# Designing a minibinder for ribosome hibernation promoting factor

Let's begin with the surface our binder covers. It is a mostly helical face of ribosome hibernation promoting factor from Klebsiella oxytoca, where aromatic and aliphatic side chains lie among lysines, arginine and aspartates. The binder has 81 residues, arranged as two helices joined by an acidic loop.

Here is the target: MQLNITGHNVEITPAMRDFVTAKFSKLEQFFDRINQVYIVLKVEKVTQIADANLHVNGGEIHASAEGQDMYAAIDGLIDKLARQLTKHKDKLKQH

And here is the starting binder: SIAAARARLLAAMNRLDSIYFMLLERAEANGEDVDDEEDDEEEEDEEEEGGGSLAGALRRVRRLKRRMWRYLRAFEALEQQ

Computed backbone of the complex, before any changes:
């Protein structure tokens, strides 16, 4: 798994980078075949936004989440990605 | 210490993630219709014991996780000082 983190109007702190890395490592451990992760963390006005594109076996998965706090936005992003990964896995098992 | 408290909170969040992922997989295994893209709308009309549905349980875990992120942010700010 290759993880790319980009900041837009936000400084990506070491703590924030560690948090993202841990979350995506957990996601990869629970779901398989995540090849590359492209994450954009951005601030628009007062809204914290976490946006990601995942390249997985058999396709791409995209999700976006927002919140008052960047850590909450990232956590929400992970939850949405997990929902899509679960459905993606089920589709692969479907004939 | 602040670092120890932060580490405990991160461990708790990691556990909540595992619970959330297990609930998603259980819903798919049961063939239950859990909306694949839950809007980030916050419904307050849920009953306390209305968590019999997996969708309701998923929402409660998300709300709890968001509350815990606020505490994590506070610890990060203190460590930066």
């Amino acid at each position: 798994m290759q993880l790319n983190i980009t900041g837009h109007n936000v400084e990506i702190t070491p703590a924030m980078r560690d948090f993202v890395t841990a979350k995506f490592s957990k996601l990869e451990q629970f779901f398989d075949r995540i090849n590359q992760v492209y994450i954009v963390l951005k601030v628009e006005k007062v809204t914290q936004i976490a946006d990601a594109n995942l390249h997985v076996n058999g396709g791409e998965i995209h999700a976006s989440a927002e919140g008052q706090d960047m850590y909450a936005a990232i956590d929400g992003l992970i939850d949405k990605l997990a929902r899509q990964l679960t459905k993606h896995k089920d589709k692969l098992k479907q004939h | 210490s602040i670092a120890a408290a932060r580490a405990r909170l991160l461990a708790a969040m990691n556990r909540l993630d595992s619970i959330y992922f297990m609930l998603l997989e259980r819903a798919e295994a049961n063939g239950e219709d859990v909306d694949d893209e839950e809007d980030d709308e916050e419904e307050e009309d849920e009953e306390e014991e209305g968590g019999g549905s997996l969708a309701g349980a998923l929402r409660r875990v998300r709300r709890l996780k968001r509350r815990m992120w606020r505490y994590l942010r506070a610890f990060e700010a203190l460590e930066q000082q």

All the structures and binding changes we discuss are computed, with none measured. Each variant is built on the best design so far, which we call the template.

## Asparagine 14 to methionine, phenylalanine 21 to tyrosine

We evaluate these two first-helix replacements for their effect on binding, and the predicted call is neutral. Met14 keeps asparagine's contact with the target's Lys26 and adds Ala22 and Lys23. Tyr21 occupies much the same hydrophobic patch as phenylalanine but loses the target's Ile78. A gain may be cancelling a loss, and we keep the starting template.

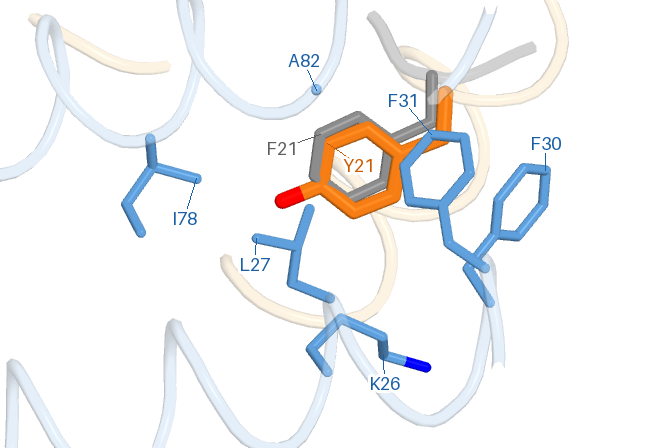
Phenylalanine 21 to tyrosine, with the old side chain gray, the new one orange, and target residues, including Phe30, Phe31 and Ile78, blue. Dashes in these pictures mark polar contacts in a single prediction; the description keeps to bonds found in a majority of the models.

## Tryptophan 69 to arginine

Grafting this replacement onto the template improves its predicted grip. On the second helix, tryptophan lies against the target's Phe19, Tyr71, Ala72 and Asp75. Arginine gives up Phe19, keeps the others and forms a salt bridge with Asp75. Its long stem and positive tip seem to suit this partly acidic site, and Arg69 enters the template.

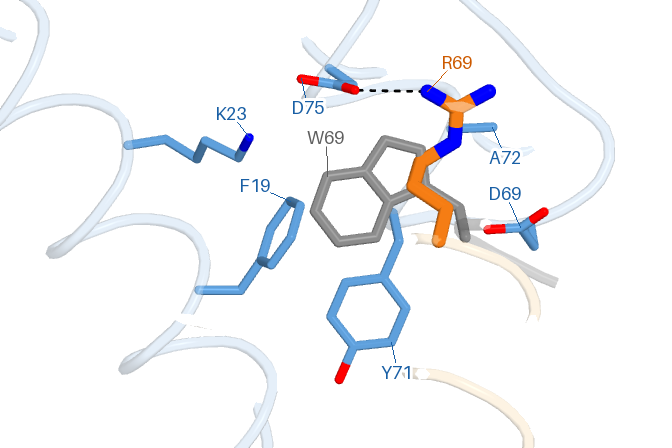
Tryptophan 69 to arginine, beside target Phe19, Tyr71 and Asp75.

## Glutamate 25 to serine, glutamate 76 to serine

If the binder takes both serines, one on each helix, the complex is expected to form about as readily. Position 25 loses its salt bridge to the target's Lys89, while position 76 trades the target's Ala15 and Tyr71 for a hydrogen bond to Asp69. A new bridge from binder Arg6 to that aspartate may compensate. The template stands.

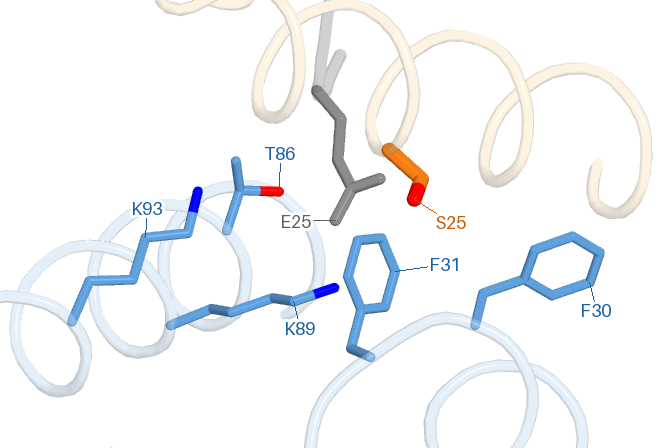
Glutamate 25 to serine, near target Phe30, Phe31 and Lys89.

## Leucine 10 to tryptophan, asparagine 14 to leucine

This variant is predicted to associate about as readily as the template, so we leave it. Trp10 covers the same target residues as leucine: Asp18, Phe19 and Ala22. Leu14 still meets the target's Ala22 and Lys26 but cannot make asparagine's hydrogen bond to the Ala22 backbone. Neither side chain reaches a new partner.

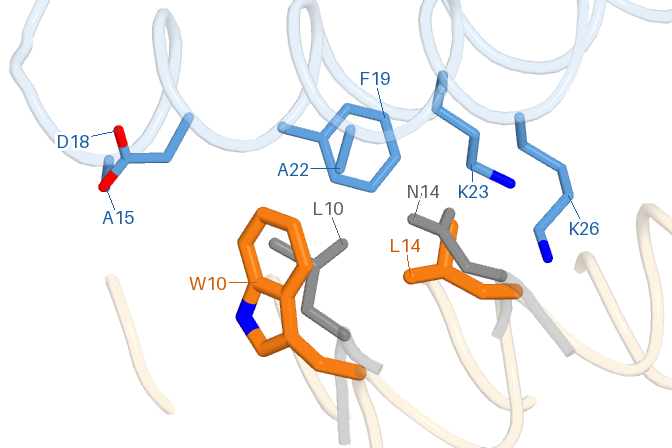
Leucine 10 to tryptophan and asparagine 14 to leucine, facing target Phe19, Ala22 and Lys26.

## Tyrosine 20 to valine, arginine 73 to histidine

Judged against the template, this variant's modelled hold is looser. Valine lacks the reach and hydroxyl that let tyrosine hydrogen-bond to the target's Asp79. On the second helix, histidine loses arginine's salt bridge to target Asp69 and its contact with Tyr71. Either loss could matter, and we retain both original residues.

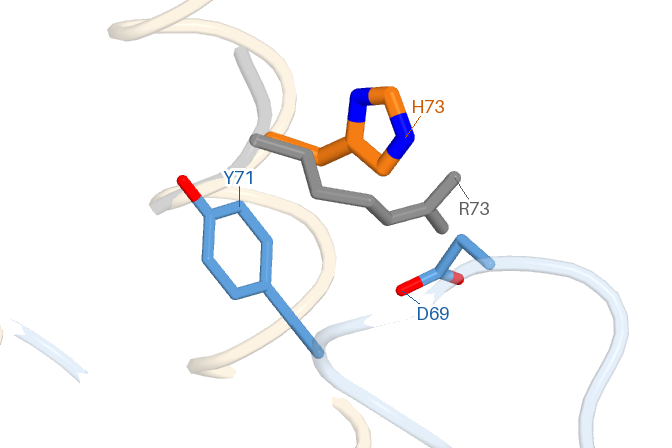
Arginine 73 to histidine, beside target Asp69 and Tyr71.

## Asparagine 14 to methionine, glutamate 25 to tyrosine

For this pair, the computed call on binding is strongly favorable. Met14 gives up a hydrogen bond to the target backbone but lies along Ala22, Lys23 and Lys26; remember that lysine offers a hydrocarbon stem as well as a charge. Tyr25 leaves the target's Phe30 and Lys89 for Thr86 and Leu92. Better nonpolar packing is a plausible reason, although we cannot divide the credit. Both replacements join the template.

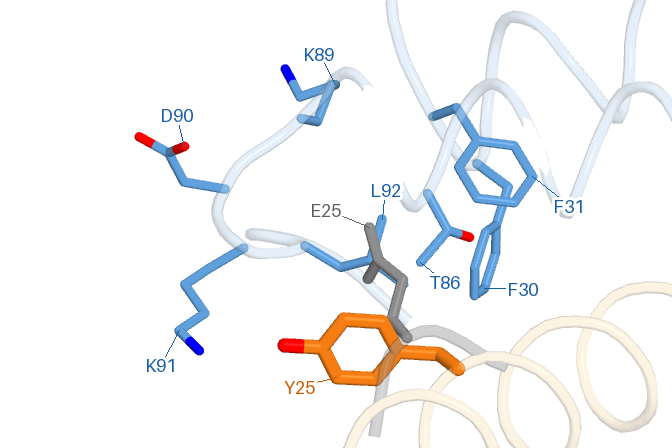
Glutamate 25 to tyrosine, among target Thr86, Lys89 and Leu92.

## Aspartate 35 to tryptophan, arginine 69 to methionine

Adding these replacements leaves the predicted grip essentially unchanged. From the loop, Trp35 reaches the target's Ala82, Arg83 and Thr86, where aspartate only grazes Arg83. Met69 loses the salt bridge to target Asp75 but picks up Phe19. Added packing may balance the lost charge pair. We adopt neither.

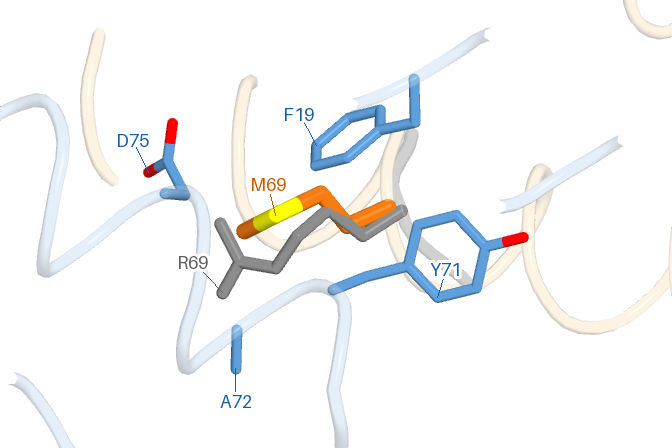
Arginine 69 to methionine, facing target Phe19, Tyr71 and Asp75.

## Tyrosine 25 to tryptophan

If we make this single replacement, the complex is predicted to form far less readily. The larger ring keeps the target's Leu92 but exchanges Thr86 for Lys91, and distant binder Glu76 loses target Thr13. Tyrosine's size and shape apparently fit this site better, so it stays.

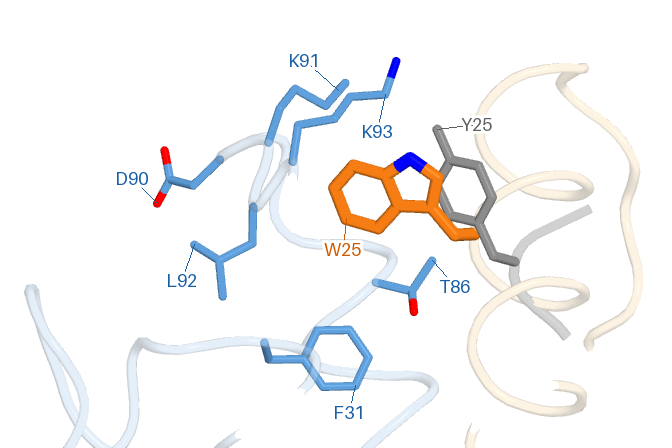
Tyrosine 25 to tryptophan, near target Thr86, Lys91 and Leu92.

## Phenylalanine 21 to tyrosine, glutamate 28 to aspartate

This variant is expected to associate less readily than the template. Tyr21 again loses the target's Ile78, perhaps because a hydroxyl sits awkwardly in that nonpolar patch. Asp28 keeps target Thr86 and gains a salt bridge to Lys87, but also approaches the negative Asp90. Neither replacement goes forward.

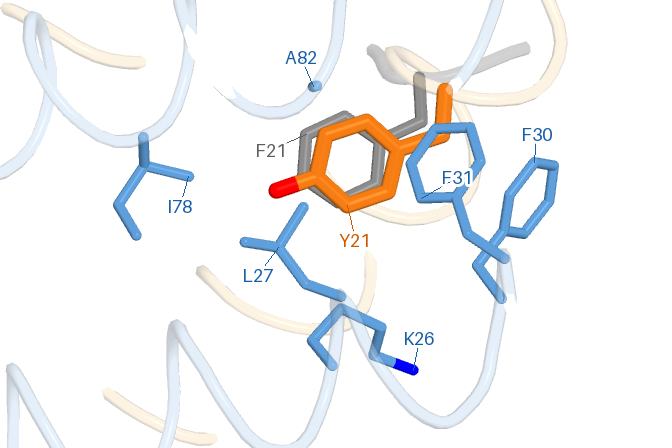
Phenylalanine 21 to tyrosine, among target Leu27, Phe30, Phe31 and Ile78.

## Leucine 10 to arginine, aspartate 17 to tyrosine

Compared with the template, the predicted hold here is far looser, and we discard the pair. In the template, Leu10 rests on the target's Asp18, Phe19 and Ala22, while Asp17 forms a salt bridge with target Lys23. The variant cannot be placed reliably on the target, so we have no new contacts to explain the drop.

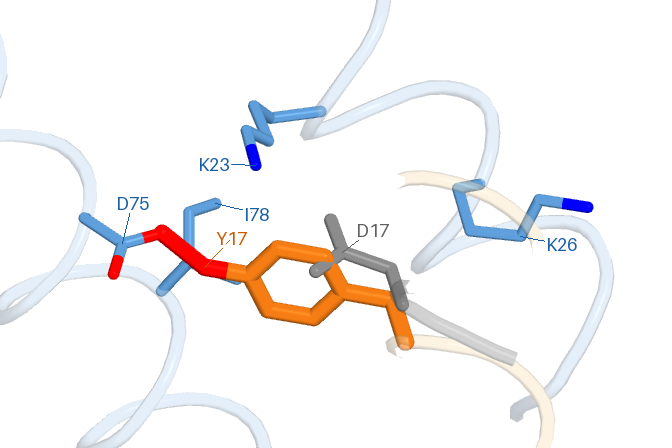
Aspartate 17 to tyrosine, with target Lys23, Lys26 and Asp75.

## Glutamate 28 to aspartate, aspartate 35 to methionine

Evaluated for binding, this pair receives a neutral prediction. Asp28 once more adds attraction to the target's Lys87 alongside possible repulsion from Asp90. Met35 loses aspartate's faint contact with target Arg83 and finds no lasting partner. Neither offers an obvious net gain, and the template is unchanged.

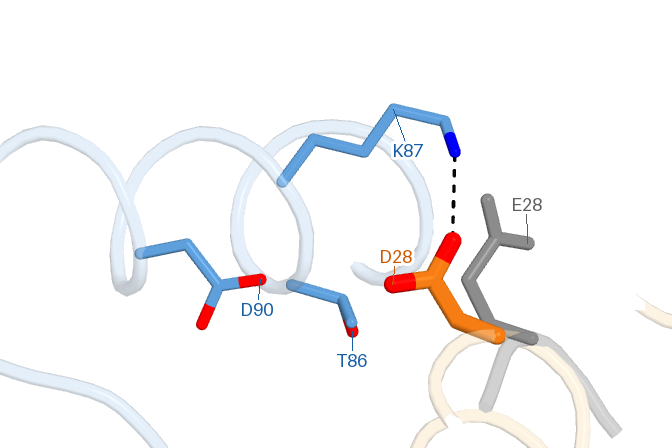
Glutamate 28 to aspartate, beside target Thr86, Lys87 and Asp90.

## Methionine 14 to serine

Putting serine here greatly loosens the template's predicted grip. Methionine spans the target's Ala22, Lys23 and Lys26, whereas serine only brushes Ala22 and Lys26. Because this replacement comes alone, we can more safely infer that position 14 needs enough side chain to cover this surface. We keep Met14.

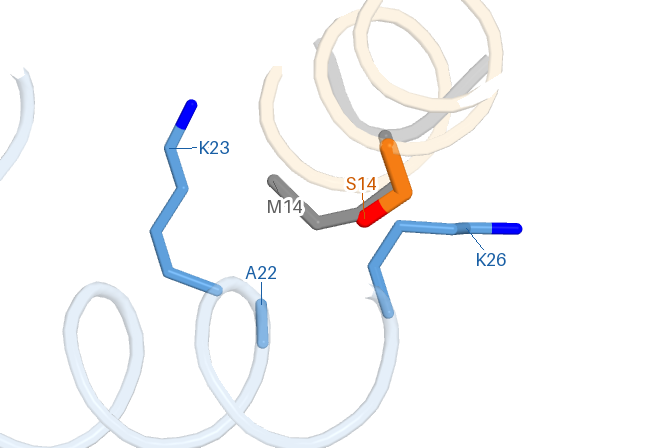
Methionine 14 to serine, facing target Ala22, Lys23 and Lys26.

## Serine 18 to phenylalanine, arginine 62 to glutamate

If the binder undergoes both replacements, its complex is expected to form much less readily. Phe18 exchanges a hydrogen bond to the target's Lys26 for packing against Lys26 and Phe30. Glu62 turns a like-charge encounter with target Arg83 into a salt bridge, yet sits near the negative Asp79. Binder Arg6 and Leu10 also lose target Asp18. These costs may outweigh the gains, and we set the pair aside.

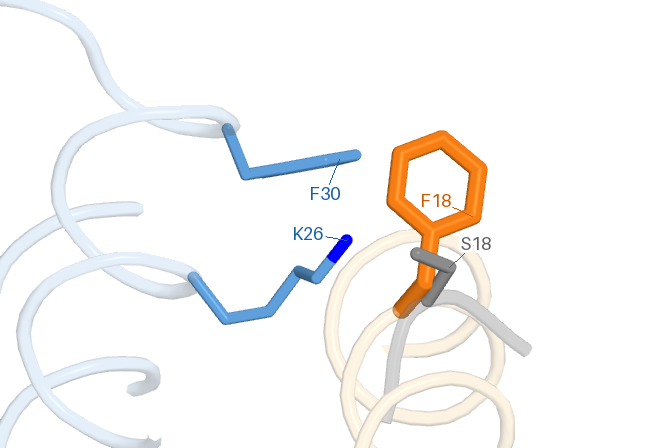
Serine 18 to phenylalanine, beside target Lys26 and Phe30.

## Aspartate 40 to alanine, glutamate 76 to aspartate

As modelled, this variant associates less readily, so the template stands. Loop position 40 has no persistent target contact before or after. The shorter Asp76 keeps its hydrogen bond to the target's Tyr71 but loses Thr13 and Ala15. Those losses may contribute, though we cannot exclude an indirect effect from the loop.

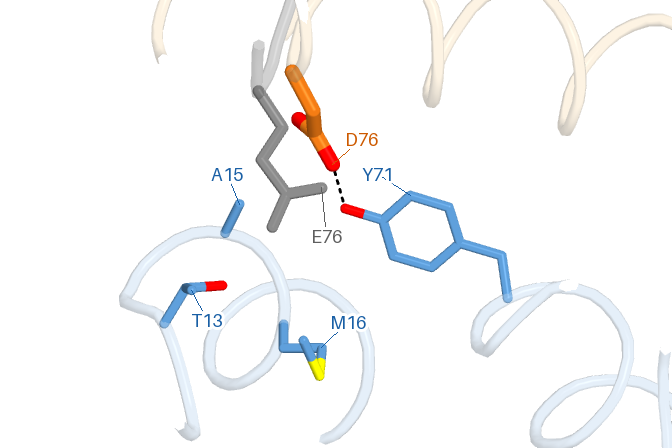
Glutamate 76 to aspartate, near target Thr13, Ala15 and Tyr71.

## Methionine 14 to tyrosine, arginine 69 to asparagine

Set against the template, this variant's computed hold is much looser. Tyr14 keeps the target's Ala22 and Lys23 but lets go of Lys26. Asn69 hydrogen-bonds to target Asp75 and the Tyr71 backbone, yet being uncharged it cannot preserve arginine's salt bridge. Both changes could contribute, and neither is kept.

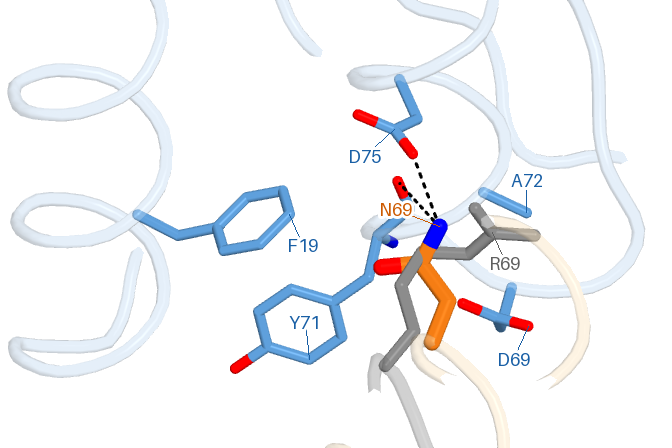
Arginine 69 to asparagine, facing target Tyr71, Ala72 and Asp75.

## Lysine 65 to leucine, glutamate 76 to aspartate

The predicted call on these second-helix replacements is strongly unfavorable. Leu65 removes a positive charge near the target's Lys23, but with it goes a salt bridge to Asp75. Asp76 retains target Ala15 and Tyr71 while losing Thr13. The missing bridge is a reasonable suspect, although it is not tested alone. We stay with the template.

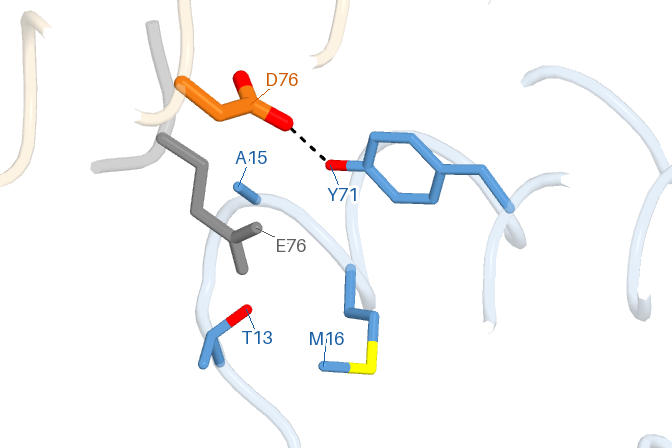
Glutamate 76 to aspartate, with target Thr13, Ala15 and Tyr71.

## Methionine 14 to tyrosine, aspartate 35 to tryptophan

Grafting in these two aromatics leaves the modelled grip about the same. This time Tyr14 keeps the target's Ala22 and Lys26, trades Lys23 for Ser25 and hydrogen-bonds to Gln29. Trp35 settles against target Arg83. Tyrosine therefore seems tolerable at position 14 in this pairing, but we carry neither forward.

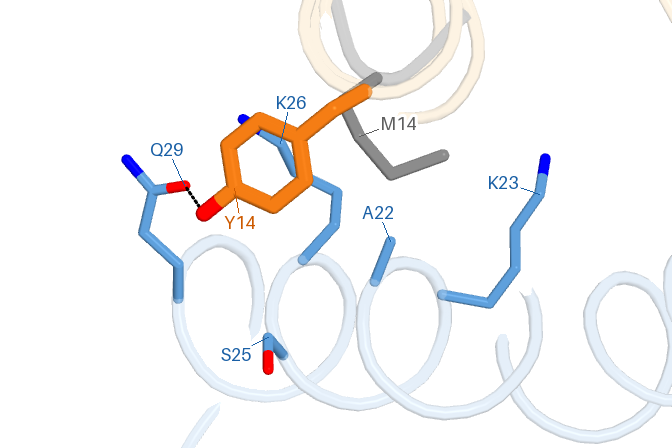
Methionine 14 to tyrosine, along target Ala22, Ser25, Lys26 and Gln29.

## Leucine 72 to tyrosine, glutamate 76 to aspartate

With these two replacements, the complex is predicted to form slightly more readily. Tyr72 preserves leucine's packing against the target's Phe19 and Tyr71, then extends to Ala15 and hydrogen-bonds to its backbone. Asp76 here keeps hydrogen bonds to both target Thr13 and Tyr71, and binder Gln80 also reaches Thr13. Since the other Asp76 variants fare worse, Tyr72 may be helping, but no variant isolates it. Both enter the template.

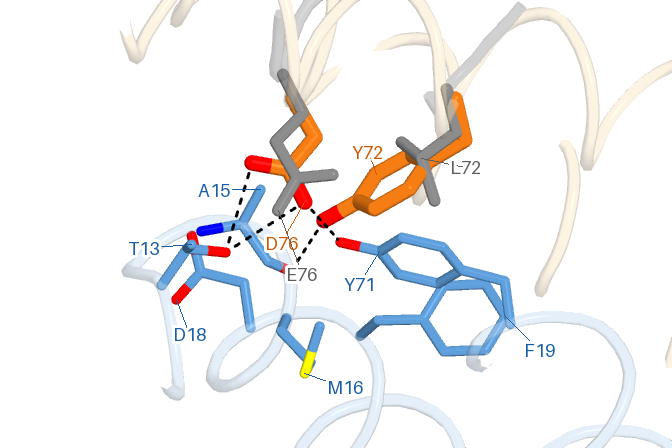
Leucine 72 to tyrosine and glutamate 76 to aspartate, near target Thr13, Ala15, Phe19 and Tyr71.

## Leucine 24 to asparagine, aspartate 36 to methionine

This variant is expected to associate about as readily as the updated template. Leu24 only skims the target's Asp79, Ala82 and Arg83, and loop residue Asp36 places a like charge near that same Asp79. Neither new side chain engages the target consistently, which suggests little is at stake. We keep the template.

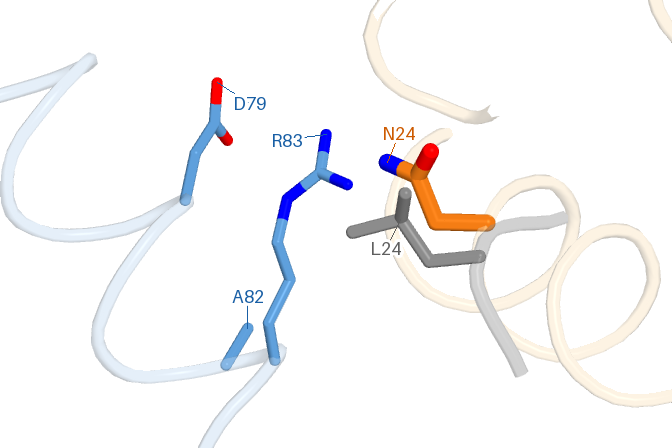
Leucine 24 to asparagine, opposite target Asp79, Ala82 and Arg83.

## What this target wants from a binder

Our best design carries Met14, Tyr25, Arg69, Tyr72 and Asp76. Its interface is confidently modelled, and its predicted binding is far better than that of the starting design.

Here is its sequence: SIAAARARLLAAMMRLDSIYFMLLYRAEANGEDVDDEEDDEEEEDEEEEGGGSLAGALRRVRRLKRRMRRYYRAFDALEQQ

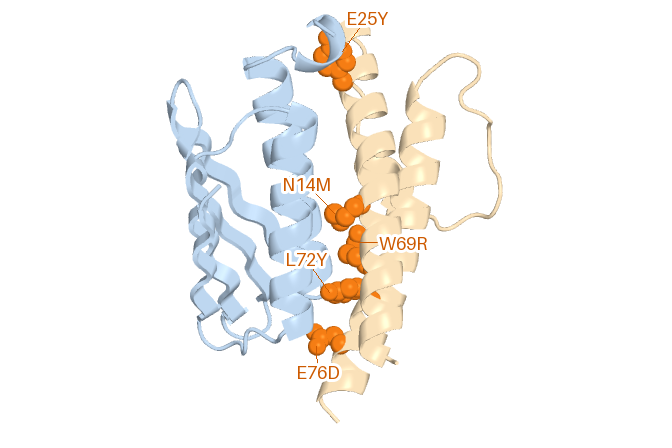
The final complex, with the target pale blue, the binder pale orange and side chains that differ from the start as orange spheres.

On the binder's first helix, the predictions favor well-fitted packing: a long side chain such as Met14 across the target's Ala22 and neighboring lysines, Phe21 in the hydrophobic patch around target Phe30 and Ile78, and Tyr25 against target Thr86 and Leu92. Binder Leu10, Asp17, Ser18 and Tyr20 also look worth keeping, although they are only changed in pairs.

On the second helix, the predictions favor positive side chains facing the target's aspartates, with binder Lys65 and Arg69 at Asp75 and binder Arg73 at Asp69. Together, binder Tyr72 and Asp76 add a small predicted gain, with hydrogen bonds to the target's Thr13, Ala15 and Tyr71.

The clearest things to avoid are serine at binder position 14 and tryptophan at 25, each very costly to predicted binding on its own. Variants with bulky hydrophobic loop residues bring no improvement, so the predictions direct our attention to fit and charge along the two helices.